The target is the biotin synthesis protein BioG from Rhodobacterales, or possibly one domain of it. The binding site lies near its C-terminal end, where a helix, a strand and the adjoining loops form a surface of mixed charged and nonpolar groups.

Target sequence: MRAEWLRREGAPELIVVLTGWAVGAGPFRHLAGPADVLVLSDYRDLSAPDWPQGYAATDLVAWSFGVAAACRLPALDGFRRKVAVCGSWAPCDDELGIPCETVRATAANLSELSLRQFARRAECPTEPGADPAALGEELRAVMGWGGVQAPDFDRIVLGASDRIFPLKNLIRAWQAWPVETRVLDCGHNPFALWRDWDEVLA

Starting design, an 83-residue minibinder: MRRIVVEFGGRSSRSSKLAMLLQILEEIVDVLKEIGIRKAAITIQPPPDDSDFEPISAEFDLENIDEDVKRLVERFRERLGRS

In silico complex, binder last:
């Protein structure tokens, strides 16, 4: 995975973000708050990251495919809070995630134009300078993911008009979790509605 | 029991807020019926920074879910009319 620090000022608390496909750290730059912020991306390799040490508390925010990545990463017991946003533990699934043909077709037809179309559906700009070949490899890796170890998420947030993960599929995916599901009147990117990390972690 | 919180938002008209809520509730209810959820609790609330609206909650039984959703929507409409 690739790592980018949005804030690294020696704060007592850390937020680790498992971001969405193709978007990098951009969606979170406007979010205010005193915590240090580390964004992880590129799920072609899910080798366990060396989680930063020395923080009084660390929270996890997983978005989109980052939710599925969180469900397949070891050593999440140390996170104080774990938030799942607009994502599924079954990322490529006709009933529980993104419909399988949509993911396959996206991976097969990647171009600058198709990335603009994805950005409109996701309501989020893609990362500048994104490599279509690397992004395609990432989608094929995600489609090949097996077995899950779903972490104990404390908060599950869905977008009512999400054009990437259909609302009905995400309600199915999380039905067995004992935690409430929060449905927002937004699409795939509730981070655009939030002003600070306290709203994300609520 | 399945718990779902619907956070309605935006500075749209009252009819726009109601229309969005009905659409969201219809999708939720469709899924709950499909998967056979026997009991659910639905809470309707504003975004955290718009706090004059107290949350409205109802518990739903699968056999009465359509009537219970209609009652929840009526309570929401009445609350909007008073604000």
């Amino acid at each position: 995975m690739r790592a980018e620090w949005l804030r690294r000022e020696g704060a007592p608390e850390l937020i680790v973000v498992l971001t969405g496909w193709a978007v990098g750290a951009g969606p979170f730059r406007h979010l205010a708050g005193p915590a240090d912020v580390l964004v992880l991306s590129d799920y072609r390799d899910l080798s366990a990251p060396d989680w930063p040490q020395g923080y009084a508390a660390t929270d996890l925010v997983a978005w989109s495919f980052g939710v599925a990545a969180a469900c397949r990463l070891p050593a999440l017991d140390g996170f104080r809070r774990k938030v799942a946003v607009c994502g599924s533990w079954a990322p490529c699934d006709d009933e529980l995630g993104i419909p399988c043909e949509t993911v396959r077709a996206t991976a097969a037809n990647l171009s600058e134009l198709s990335l603009r179309q994805f950005a409109r559906r996701a309501e989020c700009p893609t990362e500048p300078g994104a490599d279509p070949a690397a992004l395609g490899e990432e989608l094929r890796a995600v489609m090949g993911w097996g077995g899950v170890q779903a972490p104990d998420f404390d908060r599950i947030v869905l977008g009512a008009s999400d054009r990437i993960f259909p609302l009905k599929n995400l309600i199915r995916a999380w039905q067995a979790w004992p935690v409430e599901t929060r449905v927002l009147d937004c699409g795939h990117n509730p981070f655009a509605l939030w002003r600070d990390w306290d709203e994300v972690l609520a | 029991m399945r718990r779902i919180v619907v956070e309605f938002g935006g500075r749209s008209s009252r009819s726009s807020k109601l229309a969005m809520l009905l659409q969201i509730l219809e999708e939720i209810v469709d899924v709950l019926k499909e998967i056979g959820i026997r009991k659910a609790a639905i809470t309707i609330q504003p975004p955290p920074d718009d706090s004059d609206f107290e949350p409205i909650s109802a518990e739903f039984d699968l056999e009465n879910i359509d009537e219970d959703v209609k009652r929840l929507v009526e309570r929401f409409r009445e609350r909007l009319g008073r604000s």

All structures here are computed, and each change in binding is a model's estimate for that variant rather than a measurement.

The binder's first strand pairs with the target backbone from T181 to D185, while its first helix lies against target residues including L167, K168, I171 and R172. Throughout, residues numbered 160 or higher are the target's, and those up to 83 are the binder's. Each trial mutates the current lead, the best design so far, and is compared with it.

## Trial 1: V6L

Binder V6, in the first strand, only grazes target V183. What does the longer side chain of V6L do?

Result: The prediction is essentially unchanged, and V6 stays. L6 rests against V183, but E27 loses its contact with L167, so the gain and loss may cancel.

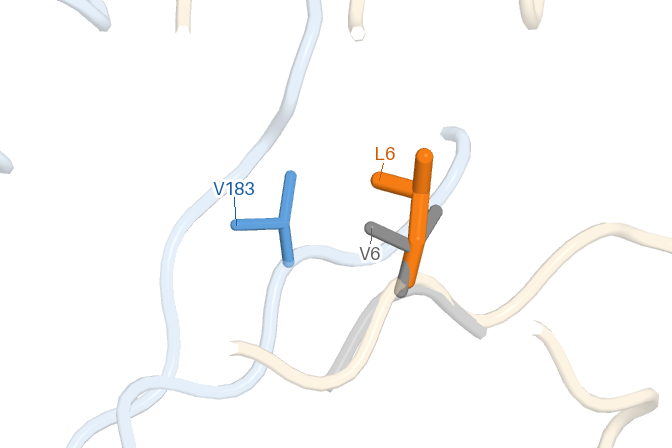
V6L beside target V183, with the old side chain gray, the new one orange and the target's residue blue. Each close-up shows one of several predicted models, with close polar atoms joined by dashes; the text goes by what most predictions agree on, which may be fewer bonds.

## Trial 2: I28W and V31M

In the first helix, I28 touches target I171, and V31 touches K168 and I171. How do the bulkier I28W and V31M fare?

Result: The pair underperforms in silico and is dropped. W28 reaches L167 and V183, and M31 keeps K168, but neither holds I171. M20, I24 and E27 also lose contacts, suggesting that the added bulk displaces the helix.

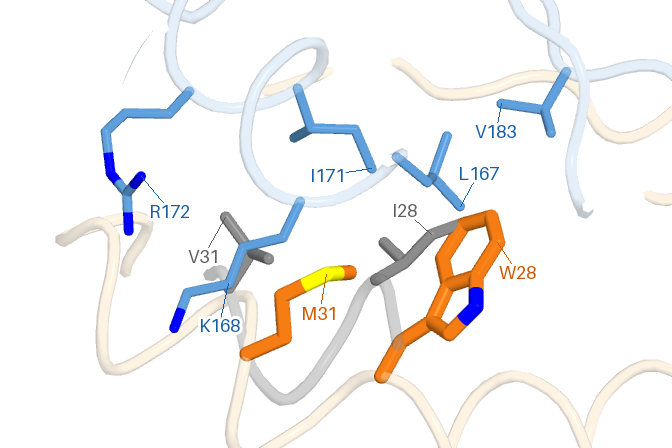
I28W and V31M with target L167, K168, I171, R172 and V183.

## Trial 3: I4K, E7A and E27R

Strand residue I4 brushes T181 and V183. E7 forms a salt bridge with R182, touches L184 and pairs with the backbone of V183 and D185. Helix residue E27 lies against L167 and K168. What follows from I4K, E7A and E27R together?

Result: The variant comes out far behind in the prediction and is discarded. A7 retains only the backbone bond to V183, K4 makes slight contact, and R27 bonds to the A160 backbone. R2 loses its bonds to V179 and T181, and D30 its salt bridge with K168. Weaker strand anchoring is a plausible cause, though no mutation is isolated.

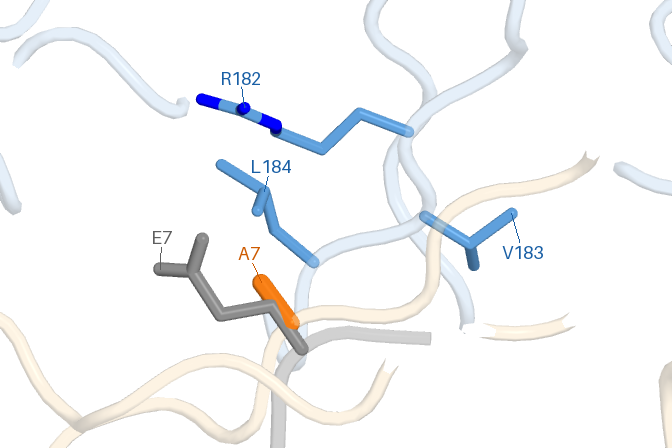
E7A with target R182, V183 and L184.

## Trial 4: S12K

Loop residue S12 has no lasting contact with the target. Does S12K make a difference?

Result: S12K outperforms the starting design in silico and becomes the current lead. K12 lies against D185 and forms a salt bridge with it, while the G9 backbone gains a hydrogen bond to the same residue. Lysine probably supplies the reach and positive charge that serine lacks.

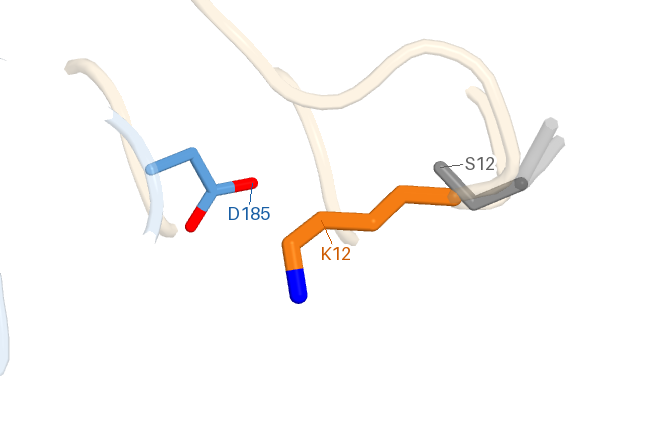
S12K with target D185.

## Trial 5: M20L

M20, in the first helix, rests against D185. What happens when M20L swaps one hydrophobic side chain for another?

Result: The mutation is computed to be unfavorable, so M20 remains. L20 hardly reaches D185, and both G9 and K12 lose their hold on it, although F8 gains contact. Shorter, branched leucine may fail to support the arrangement around this aspartate.

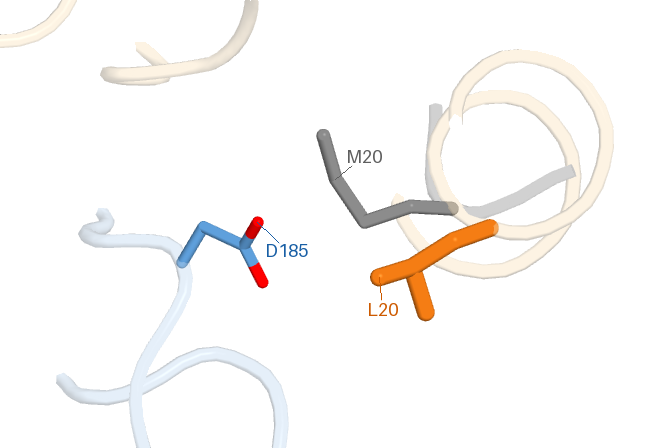
M20L with target D185.

## Trial 6: E27K and D30S

On the helix, E27 touches L167 and K168, and D30 forms a salt bridge with K168. What is the effect of E27K with D30S?

Result: This design falls behind in the prediction and is set aside. K27 keeps L167 and bonds to the A160 backbone, while S30 offers K168 only a hydrogen bond. K12 also separates from D185. Removing negative charge beside a target lysine is a likely cost, but the mutations cannot be judged separately.

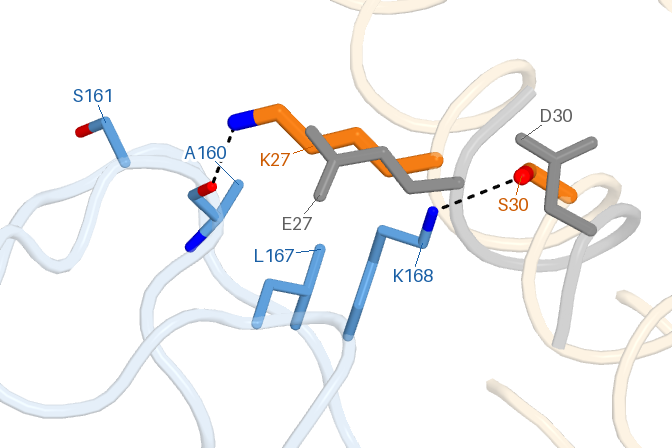
E27K and D30S with target A160, S161, L167 and K168.

## Trial 7: R2K, G9D and S83N

Among the binder's loop residues, R2 touches Q175 and hydrogen-bonds to T181 and the V179 backbone. The G9 backbone bonds to D185, and S83 makes no stable contact. How do R2K, G9D and S83N perform together?

Result: The combination comes out ahead in the prediction, and all three mutations enter the current lead. K2 keeps the arginine's contacts and adds bonds to the backbone of W174 and W177. D9 touches D185 despite their like charges, K12 loses its packing there, and N83 stays free. Lysine's compact charged tip may suit the cluster of backbone carbonyls, although its contribution is not isolated.

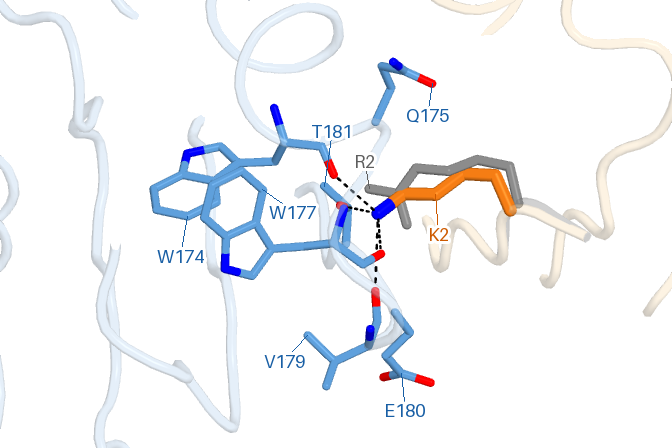
R2K with target W174, Q175, W177, V179 and T181.

## Trial 8: A40Y

A40, in the second strand, does not engage the target. What does the aromatic ring of A40Y change?

Result: The variant ties with the current lead in silico and is not kept. Y40 merely skims Q175, probably too lightly to matter. New contacts of I24 with V183 and I37 with Q175 bring no evident benefit.

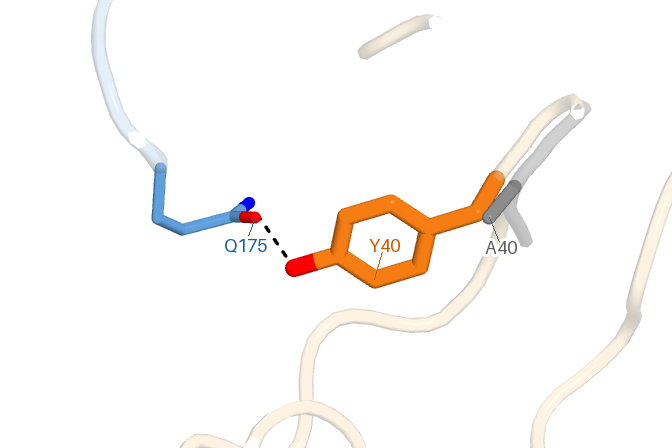
A40Y with target Q175.

## Trial 9: I28V and V31M

I28 touches I171, and V31 now sits against K168, I171 and R172. How does the helix respond to I28V with V31M?

Result: The pair is computed to be unfavorable and is rejected. V28 scarcely reaches I171, and M31 keeps K168 and I171 but loses R172. The original side chains seem to fit the target helix better. Because trial 2 also includes V31M, that mutation could contribute to both setbacks.

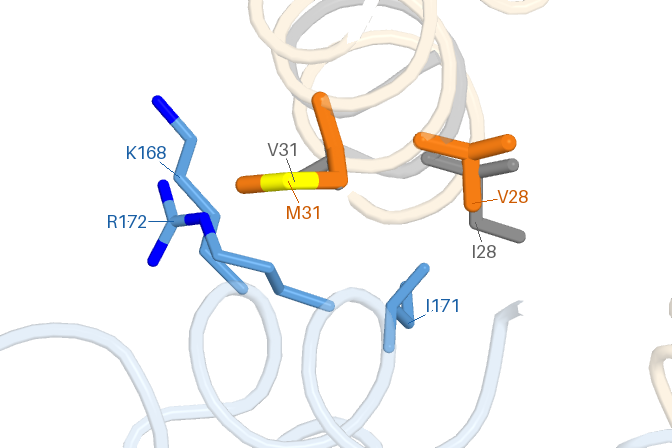
I28V and V31M with target K168, I171 and R172.

## Trial 10: V6M and E7H

V6 lightly touches V183, while E7 combines backbone pairing, contact with L184 and a salt bridge to R182. What comes of V6M with E7H?

Result: The design underperforms in silico, leaving the current lead in place. M6 remains marginal, and H7 preserves the backbone pairing and L184 contact but not the salt bridge. Losing that charge pair, as also happens with E7A, is the likeliest explanation, though V6M may contribute.

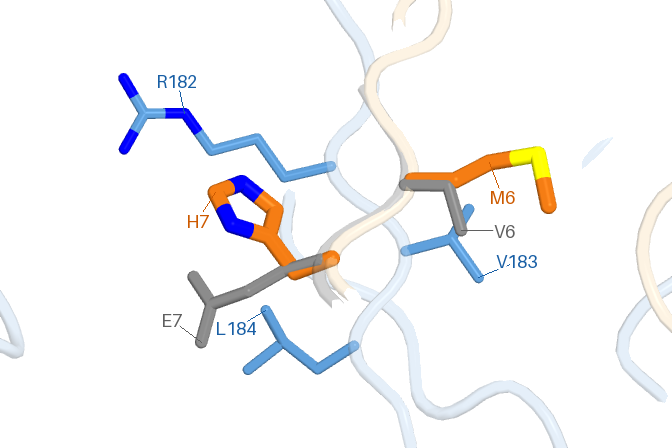
V6M and E7H with target R182, V183 and L184.

## Trial 11: M20K and I24M

Helix residues M20 and I24 touch D185 and A160, respectively. How does the design fare with M20K and I24M?

Result: It underperforms by a wide margin in silico, and neither mutation is kept. K20 and M24 both contact D185, M24 retains A160, and K17 gains a salt bridge to D185. However, E7 loses its backbone bond to D185, and D9 loses contact too. Crowding around the aspartate may pry open the end of the strand pairing.

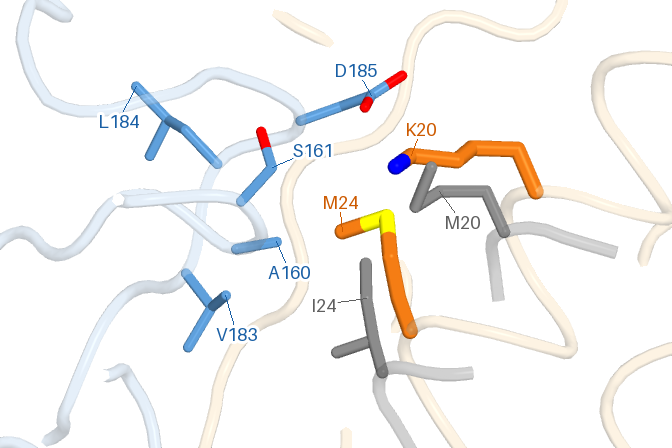
M20K and I24M with target A160, V183, L184 and D185.

## Trial 12: D49K

Loop residue D49 pairs with R195 in the starting design but has no persistent contact in the current lead. What does the charge reversal D49K do?

Result: The prediction stays about level, and D49 is retained. K49 forms salt bridges with D196 and E199. These lie outside the main site, where exposure to water may limit their value.

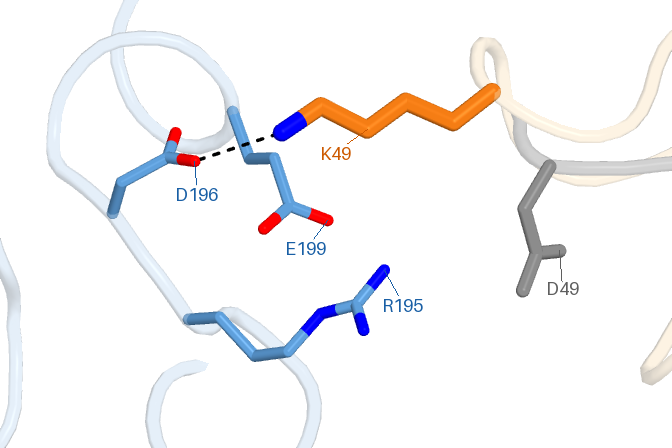
D49K with target R195, D196 and E199.

## Trial 13: R3K and L32M

Strand residue R3 lies against E180 and pairs with the T181 backbone, while helix residue L32 has no regular target contact. What do R3K and L32M bring?

Result: The pair is computed to be favorable and joins the current lead. K3 keeps the existing contacts and forms a salt bridge with E180, as R3 does in the starting design. M32 stays off the target. Elsewhere, K12 settles against D185, I24 against V183 and I37 against Q175. The restored bridge may help, but so might an internal adjustment around M32.

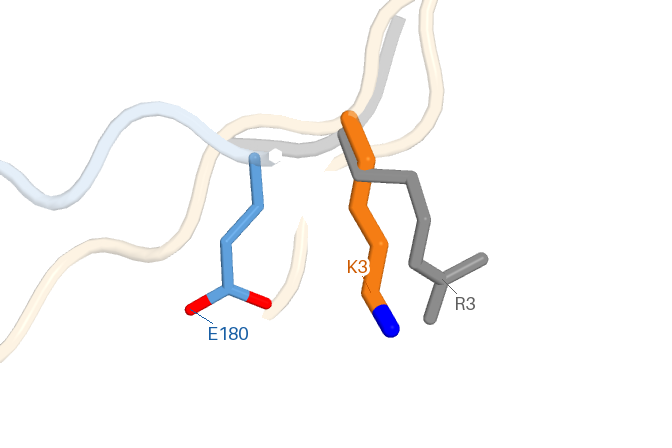
R3K with target E180.

## Trial 14: E27N and E67R

E27 rests on L167 and K168, whereas E67, in the second helix, is off the interface. What is the outcome of E27N with E67R?

Result: The variant is neither ahead nor behind in the prediction, and it is not adopted. N27 preserves the packing, and R67 finds no partner. The salt bridge from D30 to K168 disappears without apparent cost, suggesting that it is dispensable here.

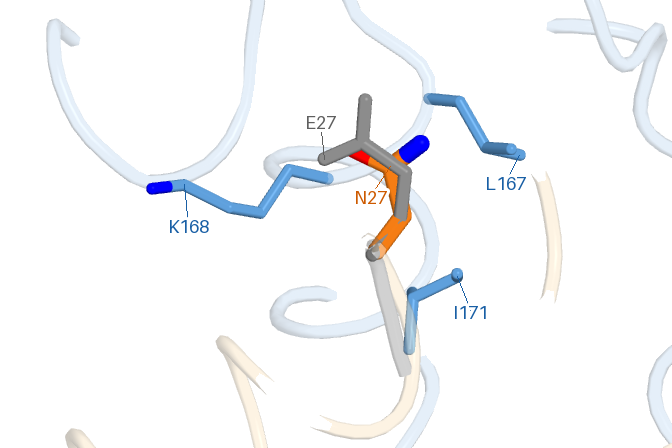
E27N with target L167, K168 and I171.

## Trial 15: E27N

With E27 still against L167 and K168, what does E27N do alone?

Result: It matches the current lead in silico, so E27 stays. N27 touches the same residues, implying that this position does not need a negative charge. A positive one may be less welcome, although E27R and E27K appear only alongside other mutations.

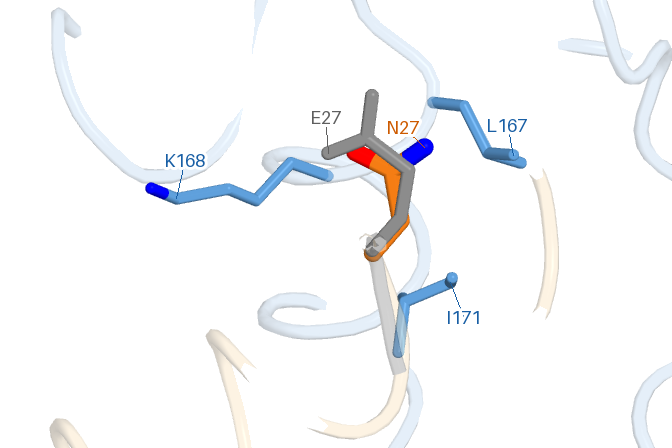
E27N beside target L167, K168 and I171.

## Trial 16: E26R

E26 belongs to the first helix but makes no sustained target contact. Does reversing its charge with E26R matter?

Result: The mutation is computed to be neutral and is left out. R26 does not engage the target either, which probably explains the tolerance.

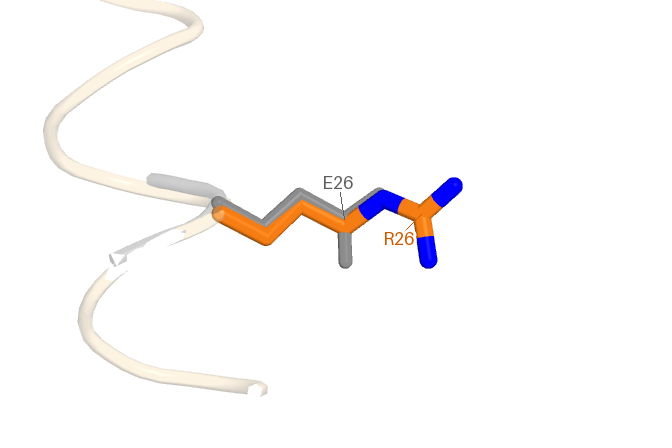
E26R, with no target residue near enough to be drawn.

## Trial 17: G10P and D49K

In the loops, G10 has no stable target contact, and D49 now just brushes R195. What happens with G10P and D49K together?

Result: The prediction hardly moves, and the current lead stands. P10 remains off the target, while K49 forms a salt bridge with D196 and touches E199. Again, reaching this acidic patch seems to add little.

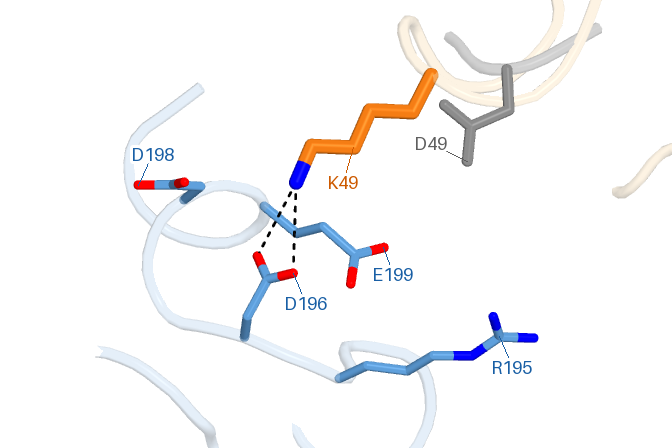
D49K with target R195, D196, D198 and E199.

## Trial 18: I4V

Strand residue I4 makes glancing contact with I171, T181 and V183. What does shortening it with I4V do?

Result: The two designs perform about equally in silico, and I4 is kept. V4 still grazes T181 and V183, and the lost touch on I171 is probably too faint to count.

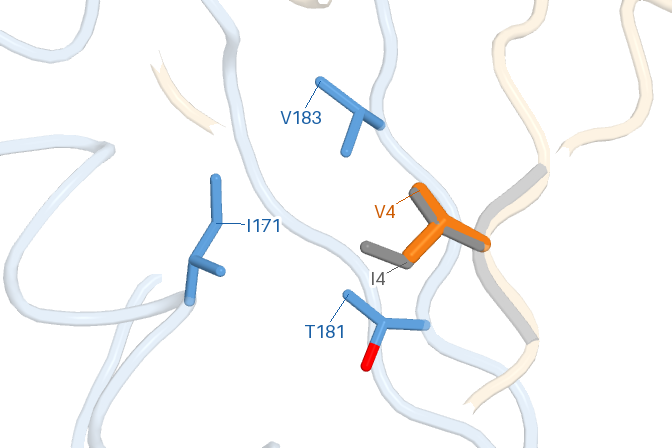
I4V with target I171, T181 and V183.

## The best design

The best design carries R2K, R3K, G9D, S12K, L32M and S83N, from trials 4, 7 and 13. It comes out far ahead of the starting design in the prediction, and its interface is modelled with confidence.

Final sequence: MKKIVVEFDGRKSRSSKLAMLLQILEEIVDVMKEIGIRKAAITIQPPPDDSDFEPISAEFDLENIDEDVKRLVERFRERLGRN

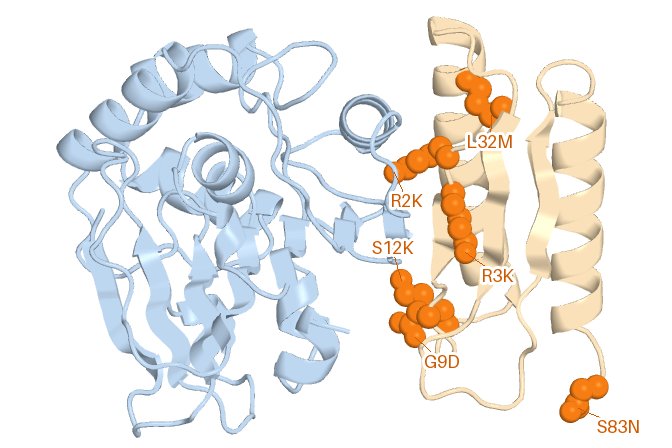
The final complex, with the target pale blue, the binder pale orange and the side chains that differ from the start as orange spheres.

## What this target wants

The predictions favor a binder strand whose positions 3, 5 and 7 pair with the backbone of target T181, V183 and D185, with glutamate at 7 facing R182. At one end, they favor lysine at 12 and methionine at 20 beside D185, each supported by a single mutation. At the other, lysines at 2 and 3 meet the target's backbone carbonyls and E180, though both arrive with other mutations.

Along the helix, the predictions favor medium-sized nonpolar residues: I24 against A160 and V183, and I28 and V31 against I171. Acidic D30 and E34 face K168 and R172, and position 27 accepts glutamate or asparagine.

Designs fare worse in silico when they give up E7, replace M20, resize positions 28 and 31 together, or include a positive residue at 27, although most of this evidence comes from combined mutations. Extra salt bridges from position 49 and light contact from position 40 bring no predicted gain.